# Reshaping a minibinder against SseB

The binder covers a stretch of helices and loops on SseB, a thiosulfate sulfurtransferase from Bacillales. This surface mixes charged side chains, small nonpolar patches and exposed backbone.

Target: MSLIIEKEELLPLLNSNDIRICDCRFQLGTPDAGYKAYKKDHISGAVYFDLEKDLSGQVKKHGGRHPLPDLETIKGKLESDGITNDTVLIAYDGGEGSFASRFAWLLSYLGHRKVFVLNGGYRAWRDAGYPIDSNQTNYVPAEYHIDLNESVFASFQTVKNYTMNRPDDVILIDSRESKRYEGIEEPIDKKAGHIPGAVNKVWTNVLENGYFKKKEDLQSNFTGIGNDNEIIVYCGSGVTASPNYIALKEAGFKDVKIYIGSFSDWISYDDNPIE

Starting binder, 94 residues: MSDYYSFFFDVDELSKEEAIKMIKQFLEYLLEYYNEKIRKLAKKMMKLLEEENFEELAEVFAEVEAIAGVAEAPSSFGFQDDIIEVLRERYGNQ

Co-folded model of the target and the binder:
């Protein structure tokens, strides 16, 4: 089942009581910008989800720079926006893909049934002249039940065990830029390189002009990975691995997990090896 | 190239105070999470921002972008670049 919805498919659904559109536009380093953009205009009926306040938790010594949110906090946010377990969730960002994909992965981890990323993001929607609004719609609060889906999550310990055992049927993917993977350039993290055994599949390669590539092109991007592989994707902080997660699922891979803590968590332990 | 065309935020609608606040937040983010080379540049930018020296602010930011922008895909800090450009264009000769 695809995790991507086209704007032409979403348009006739805008007035349905069965959906909720989630604006995930964000700018790293400028945390107020996404909500200000949402207040100016957004897809008609959308509610706002903030990467740092809603989709992430408090940064600590371990856990990475965008750790999982507190479960009661994200549950409360979903309920306040009138979202039930049966609501079809459609997340969008500006077309970067990373923030909407983080939402989609997180909701899949919470056990949500139907989550989609809007292909082309807000740019494609606006360029098509489709309905936008500046009103903040208030929904009647609902009840939501979290039922964690561990099949999409890889813990630190899971990745640590991978590096020690190197099983042939597990593929670890570094989604970061090649210069960071290779250890040539590292402007953020204290150590340069990648988690031992990881192969590099740069996350931006799954997108073109704000659109996820077609299935055949995604399959070509992931040549050499078998359908029976367990696939663990990571990045620097747990955000940009998410487009690779979406792309792998769209390409037909069934066993895909994100190591949310990613490289920033990995290097927070002094003794962890780096290649 | 950094590209925020899909964000649809009109930086031209920011007041001077709002623009400065956003860049200050961005510099604090660099100071907290980036390496020592970037932190040194961010400290210089913070001083330039306080002095409202937006011409030199833009010049130092270009250096930050060249070094650090590869890590903030899909952008090379394009959104922050646009805010700094608004500050430079509107207030840089005061």
């Amino acid at each position: 089942m695809s995790l991507i919805i086209e704007k032409e498919e979403l348009l006739p659904l805008l007035n349905s009581n069965d959906i909720r559109i989630c604006d995930c536009r964000f700018q790293l380093g400028t945390p107020d910008a996404g909500y200000k953009a949402y207040k100016k205009d957004h897809i008609s009926g959308a509610v706002y989800f903030d990467l740092e306040k809603d989709l992430s938790g408090q940064v600590k010594k371990h856990g990475g720079r965008h750790p999982l949110p507190d479960l009661e906090t994200i549950k409360g946010k979903l309920e306040s926006d009138g979202i039930t377990n049966d609501t079809v969730l459609i997340a969008y960002d500006g077309g970067e893909g990373s923030f909407a994909s983080r939402f989609a992965w997180l909701l899949s981890y919470l056990g949500h049934r139907k989550v989609f990323v809007l292909n082309g993001g807000y740019r494609a929607w606006r360029d098509a002249g489709y309905p936008i609004d500046s009103n903040q719609t208030n929904y009647v609060p609902a009840e939501y039940h979290i039922d964690l889906n561990e099949s999409v999550f890889a813990s630190f310990q899971t990745v640590k065990n991978y590096t020690m055992n190197r099983p042939d049927d597990v593929i670890l993917i570094d989604s970061r830029e090649s210069k960071r993977y290779e250890g040539i350039e590292e402007p953020i993290d204290k150590k340069a390189g990648h988690i031992p055994g990881a192969v590099n599949k740069v996350w931006t390669n799954v997108l073109e002009n704000g659109y996820f590539k077609k299935k055949e092109d995604l399959q070509s991007n992931f040549t050499g990975i078998g359908n029976d592989n367990e696939i663990i994707v990571y990045c620097g902080s747990g955000v940009t691995a998410s487009p690779n997660y979406i792309a792998l699922k769209e390409a037909g891979f069934k066993d895909v997990k994100i190591y949310i803590g990613s490289f920033s968590d990995w290097i927070s332990y002094d003794d962890n090896p780096i290649e | 190239m950094s590209d925020y065309y899909s964000f649809f935020f009109d930086v031209d609608e920011l007041s001077k105070e709002e623009a400065i606040k956003m860049i200050k937040q961005f510099l604090e983010y660099l100071l907290e999470y980036y390496n020592e080379k970037i932190r040194k540049l961010a400290k210089k930018m913070m001083k330039l921002l306080e002095e409202e020296n937006f011409e030199e602010l833009a010049e130092v930011f270009a250096e930050v972008e060249a070094i650090a922008g590869v890590a903030e895909a899909p952008s090379s800090f394009g959104f922050q670049d646009d805010i700094i450009e608004v500050l430079r264009e509107r207030y840089g000769n005061q």

Every structure and change in binding here is computed, not measured. Each variant swaps binder residues in the best design so far, and only predicted improvements are carried forward.

## 1. Positions 22, 68, 71

The swaps are M to S at position 22, A to F at 68 and A to R at 71. M22 rests on target T30 and A33, and both alanines on target P187. Once they are made, the binder is predicted to grip far more loosely than the starting design. No reliable pose emerges; the larger side chains may crowd that proline.

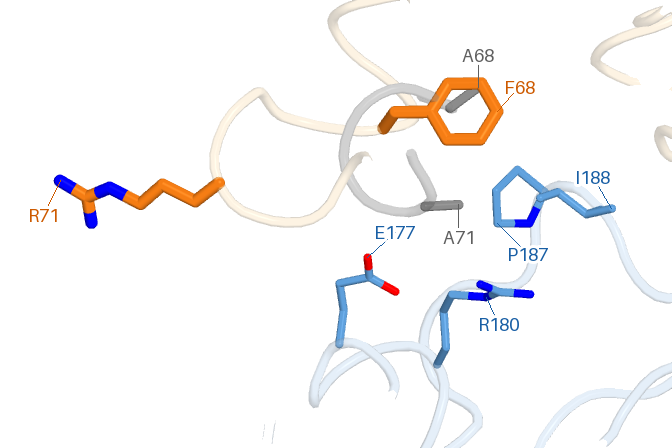
Swaps at 68 and 71 on the earlier pose, old side chains gray and new orange, with target R180, P187 and I188 blue. In every panel, a dashed line is a polar contact in that particular model; the text goes by what most predictions agree on, which may be fewer bonds.

## 2. Positions 6, 9, 29

Binder S6 touches target G94, F9 covers target A33, K36 and A37, and Y29 meets target L28 and G29. Consider S to H at position 6, F to H at 9 and Y to F at 29, which greatly worsen predicted binding. F29 keeps its partners, but H9 retains only target A37. Polar histidine probably covers this patch poorly.

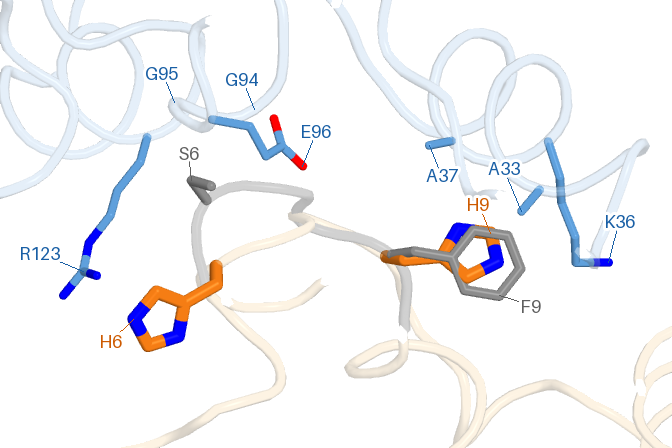
Histidine swaps at 6 and 9, with target A33, K36, A37 and G94.

## 3. Positions 9, 21, 35

This variant swaps F to P at position 9, K to E at 21 and N to K at 35. K21 grazes target D32, and N35 hydrogen-bonds to the backbone of target E186 and P187. Predicted binding drops sharply. K35 keeps those bonds, but the pose shifts and binder E18 loses its salt bridge to target K36, perhaps because proline reshapes the nearby loop.

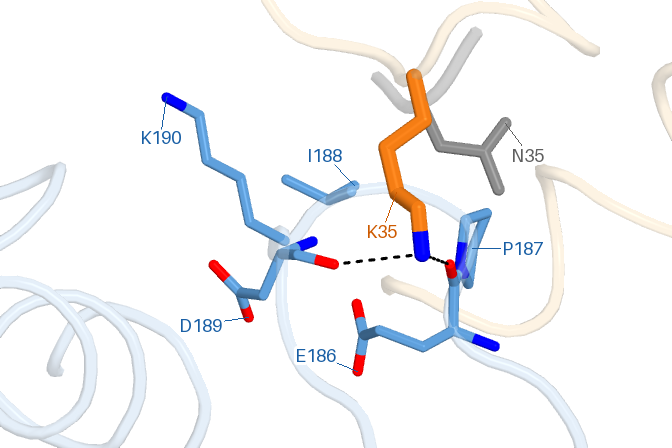
N to K at position 35, with target E186 through K190.

## 4. Positions 18, 29, 67

Next come E to S at position 18, Y to L at 29 and I to R at 67. E18 pairs with target K36, Y29 meets target L28, and I67 brushes target P187. The computed call is much weakened binding. With no dependable pose, the lost charge and aromatic ring are only suspects.

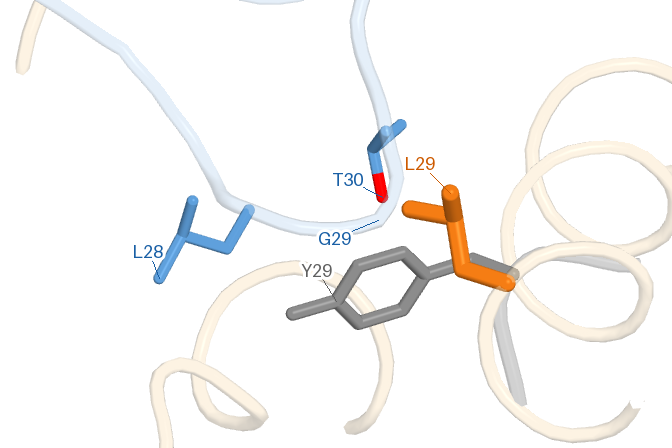
Y to L at position 29 on the earlier pose, with target L28 and G29.

## 5. Positions 6, 8, 29

Binder F8 grazes target R25, while S6 and Y29 lie against target glycines. Swapping S to A at position 6, F to R at 8 and Y to N at 29 severely hinders modelled binding. The pose is uncertain; R8 may be repelled by nearby target arginines.

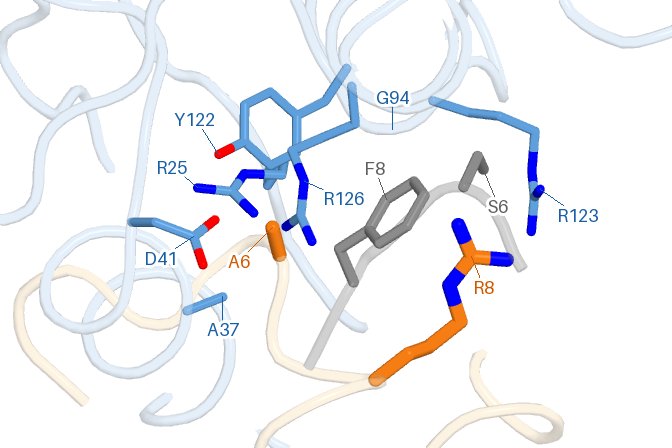
Swaps at 6 and 8 on the earlier pose, with target R25, G94 and R123.

## 6. Positions 14, 21, 33

Binder Y33 leans on target R65, while L14 and K21 skim target K36 and D32. Once we swap L to H at position 14, K to A at 21 and Y to Q at 33, the expected grip is far looser. The pose shifts and Q33 leaves the arginine, suggesting that the ring helps seat the first helix.

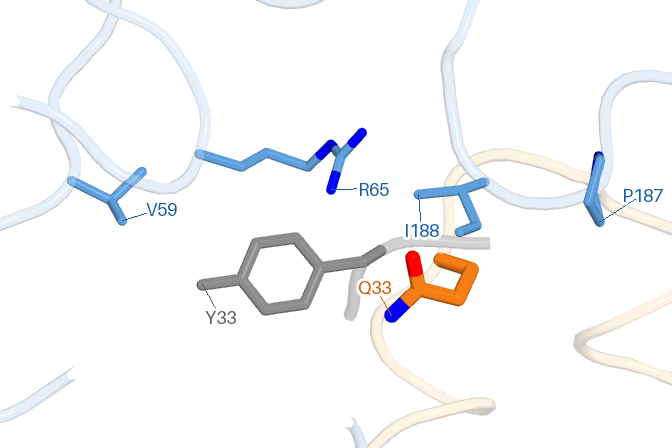
Y to Q at position 33, with target R65, P187 and I188.

## 7. Positions 8, 26, 74

Binder F8 brushes target R25, F26 bonds backbone to backbone with target G29, and P74 meets target E96 and W203. Consider F to V at position 8, F to Q at 26 and P to Y at 74, which greatly worsen predicted binding. Q26 keeps the bond, V8 reaches target Y122 and R126, and Y74 hydrogen-bonds to target R65. Packing lost at target P31, A33 and A37 may outweigh these gains.

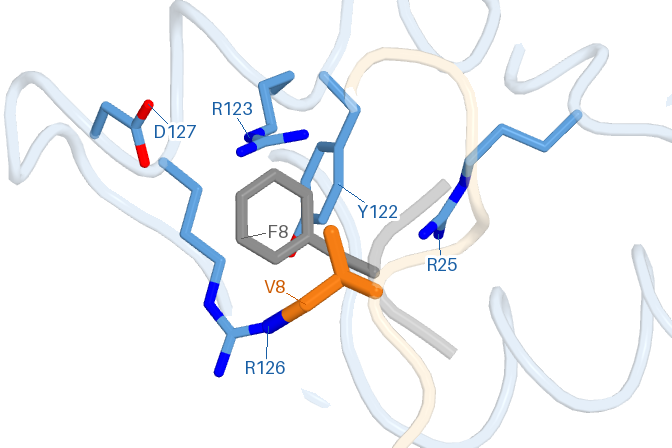
F to V at position 8, with target R25, Y122 and R126.

## 8. Positions 35, 71, 74

The swaps are N to I at position 35, A to W at 71 and P to L at 74. N35 and A71 contact target P187, and P74 target W203. Computed binding drops steeply. No convincing pose remains; tryptophan may be too large for the alanine's site.

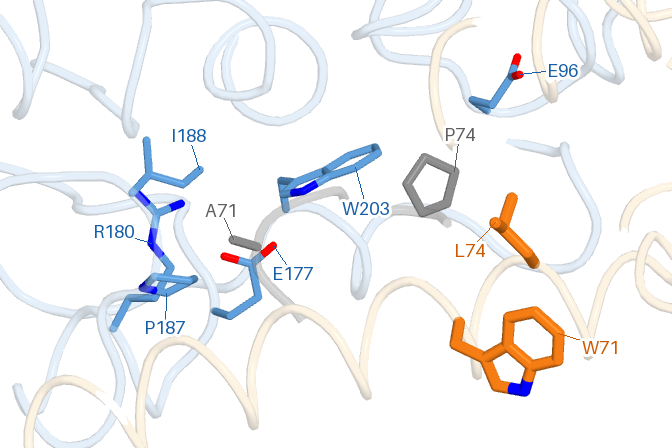
Swaps at 71 and 74 on the earlier pose, with target P187 and W203.

## 9. Positions 26, 34, 68

Here we have F to I at position 26, Y to R at 34 and A to Q at 68. F26 covers target G29, Y34 target P187 and I188, and A68 the same proline. The prediction is much weaker binding. Placement is unresolved, but polar replacements plausibly suit that nonpolar pair poorly.

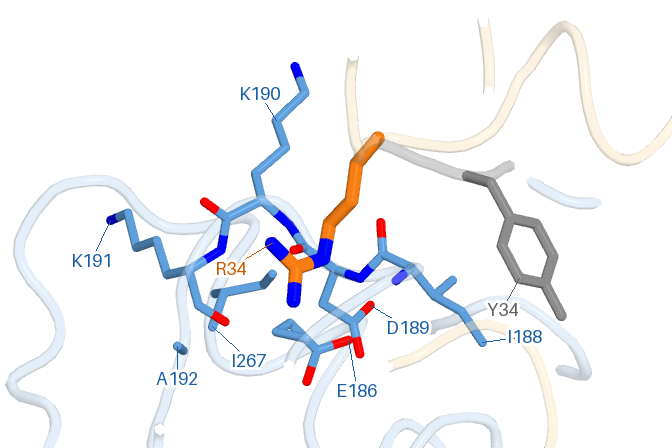
Y to R at position 34 on the earlier pose, with target I188 and K190.

## 10. Positions 7, 26, 79

Binder F7 skims target R25, G94 and Y122, F26 meets target G29, and F79 spans target Q27, T30 and A33. Swapping F to E at position 7, F to Q at 26 and F to L at 79 strongly hinders predicted binding. E7 gains a salt bridge to target R123, while L79 retains only target Q27. The new charge pair apparently cannot replace the lost rings.

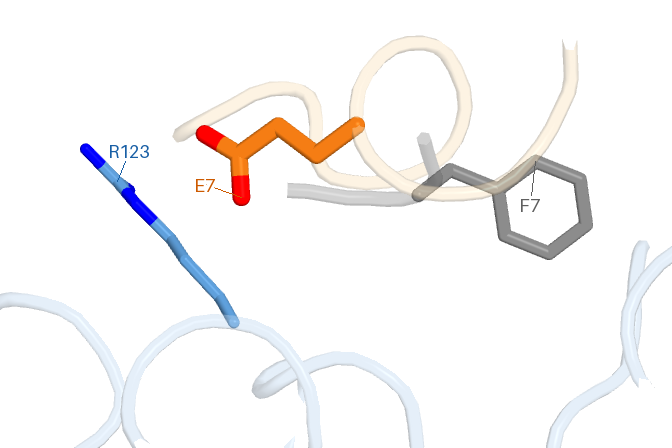
F to E at position 7 beside target R123, with the old binder laid onto the new pose.

## 11. Positions 29, 71, 80

Binder Q80 hydrogen-bonds to target L28 and T30, Y29 touches the same loop, and A71 sits against target P187. Once we swap Y to M at position 29, A to G at 71 and Q to A at 80, the modelled grip is much looser. No clear pose forms, possibly because both target loops lose support.

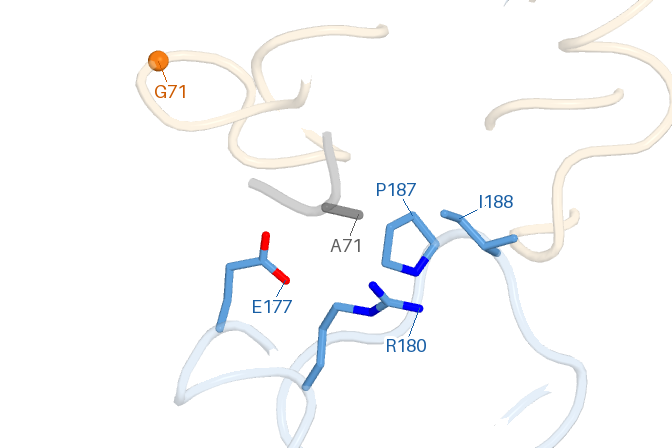
A to G at position 71 on the earlier pose, with target R180, P187 and I188.

## 12. Positions 6, 14, 34

Binder S6 meets target G94, L14 grazes target K36, and Y34 covers target P187 and I188. Consider S to R at position 6, L to S at 14 and Y to H at 34, which greatly worsen computed binding. The pose is unreliable, though repulsion between R6 and target R123 could contribute. The start remains the best design so far.

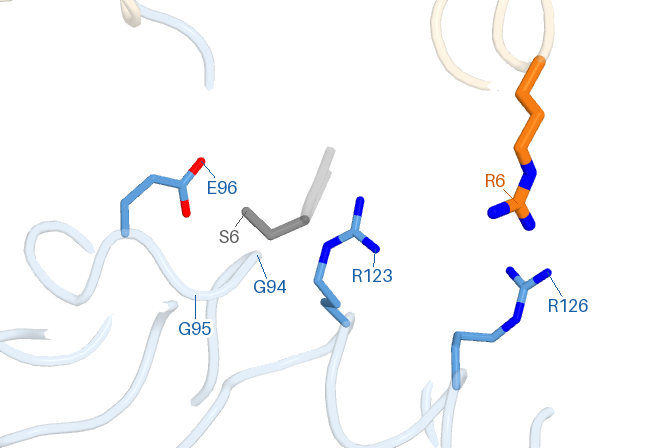
S to R at position 6 on the earlier pose, with target G94, R123 and R126.

## 13. Positions 4, 6, 8

The swaps are Y to D at position 4, S to G at 6 and F to L at 8. Y4 has no lasting contact, S6 meets target G94, and F8 grazes target R25. Predicted binding rises, and all three carry forward.

D4 stays free. L8 nestles against target R25 and A37, its backbone hydrogen-bonding to the arginine, and binder F7 gains a backbone bond to target G94. Flexible glycine and smaller leucine may let the loop settle, though neither is tested alone.

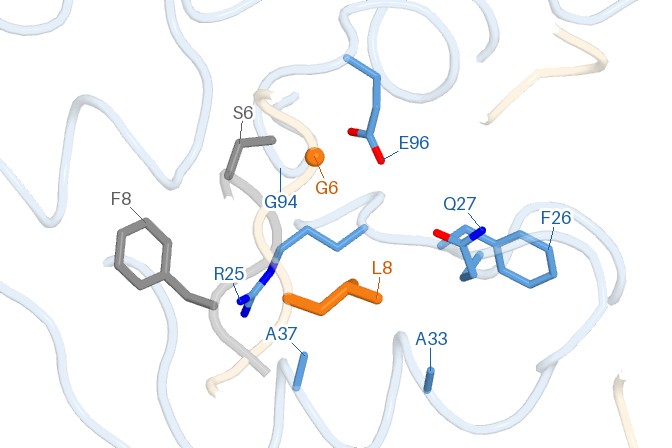
Swaps at 6 and 8, with target R25, A37 and G94.

## 14. Positions 7, 22, 35

Next are F to G at position 7, M to L at 22 and N to K at 35. F7 now lies against target Y122, R123 and R126, M22 against target A33, and N35 against target P187. The computed call is much weakened relative to variant 13. K35 adds contacts, but G7 loses the ring's packing and L22 makes only glancing contact, which may explain the decline.

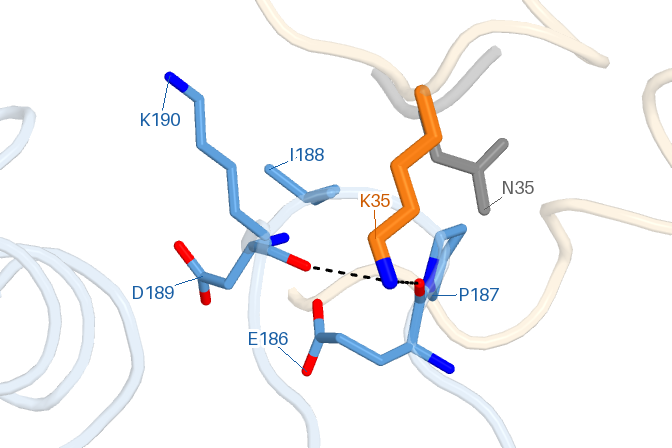
N to K at position 35, with target E186, P187, D189 and K190.

## 15. Positions 9, 23, 93

Binder F9 covers target A33, K36, A37 and K40; I23 and N93 have no stable target partners. Swapping F to L at position 9, I to V at 23 and N to G at 93 is predicted to be roughly neutral, so variant 13 stays. L9 holds target K36 and A37 while binder L8 picks up target A33, perhaps compensating for the smaller side chain.

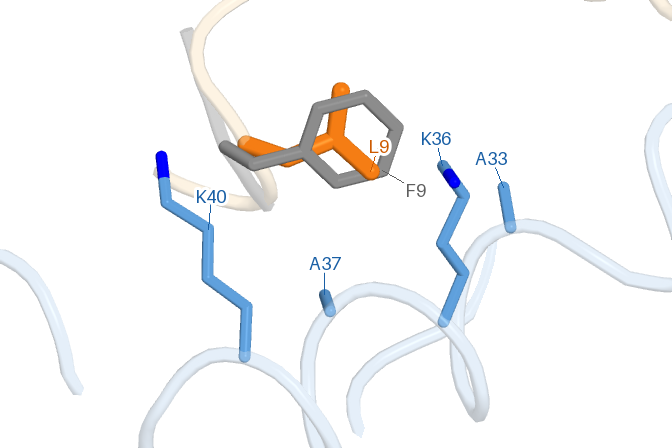
F to L at position 9, with target A33, K36, A37 and K40.

## 16. Positions 7, 35, 80

Binder F7 rests on target R123, N35 bonds to target E186 and P187, and Q80 to target Q27 and L28. Once we swap F to G at position 7, N to K at 35 and Q to V at 80, the predicted grip is far looser. No trustworthy pose results. Losing the ring and glutamine's hydrogen bonds is a plausible cause.

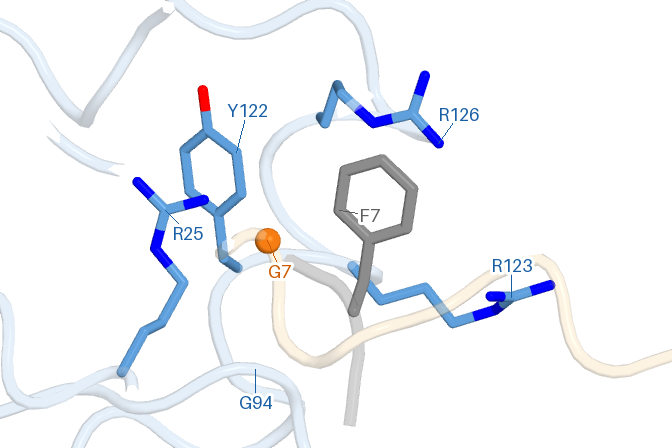
F to G at position 7 on the earlier pose, with target Y122, R123 and R126.

## 17. Positions 3, 70, 75

Binder D3 forms a salt bridge with target R123, V70 touches target E185, and S75 hydrogen-bonds to target Q27. Consider D to R at position 3, V to E at 70 and S to N at 75, which improve predicted binding and are kept.

The new side chains hardly meet the target, so their contacts do not explain the gain. The backbones of binder A71 and E72 now bond to target R180 and W203, respectively. This loop may sit better, although the backbone bonds gained in variant 13 are lost.

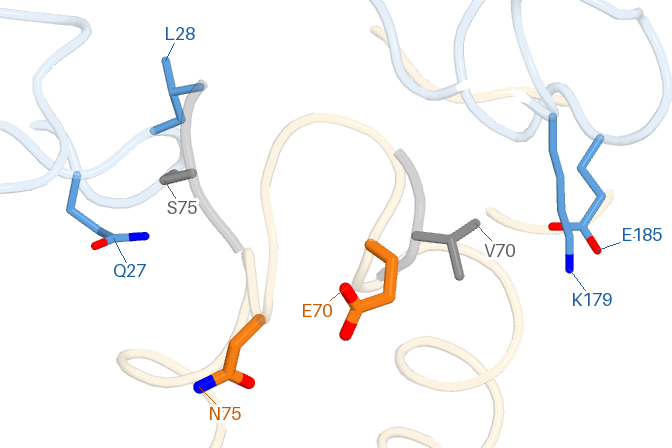
Swaps at 70 and 75, with target Q27, L28, K179 and E185.

## What the predictions favor

Variant 17, which includes the swaps of variant 13, is the overall best, with predicted binding far better than the start.

Final binder: MSRDYGFLFDVDELSKEEAIKMIKQFLEYLLEYYNEKIRKLAKKMMKLLEEENFEELAEVFAEVEAIAGEAEAPNSFGFQDDIIEVLRERYGNQ

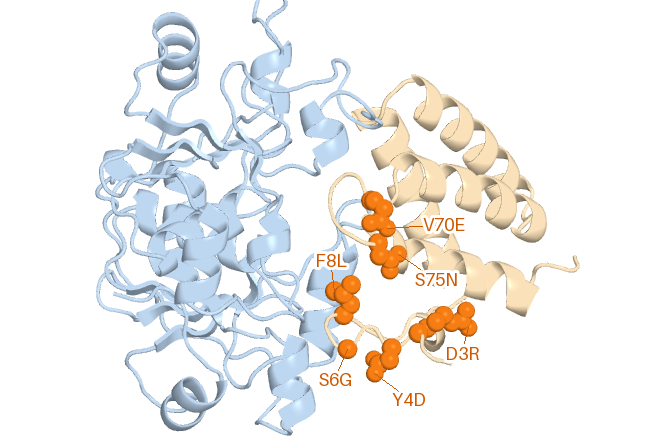
The final complex, target pale blue and binder pale orange, with side chains changed from the start as orange spheres.

The predictions favor nonpolar cover of target Q27 through A37: leucine at binder position 8, phenylalanine or leucine at 9, methionine at 22 and aromatic rings at 26, 29 and 79. Binder E13 and E18 pair with target lysines, Q25 and Q80 supply hydrogen bonds, and F7 and Y33 lie against target arginines.

Around target P187, I188 and W203, they favor binder Y34, N35 and P74, small alanines at 68 and 71, and a loop that offers backbone hydrogen bonds.

They disfavor bulk at 68 and 71, polar replacements for well-packed rings, and glycine at 7. Every swap comes in a group, so these preferences remain inferences, and a new contact alone is a poor guide to predicted binding.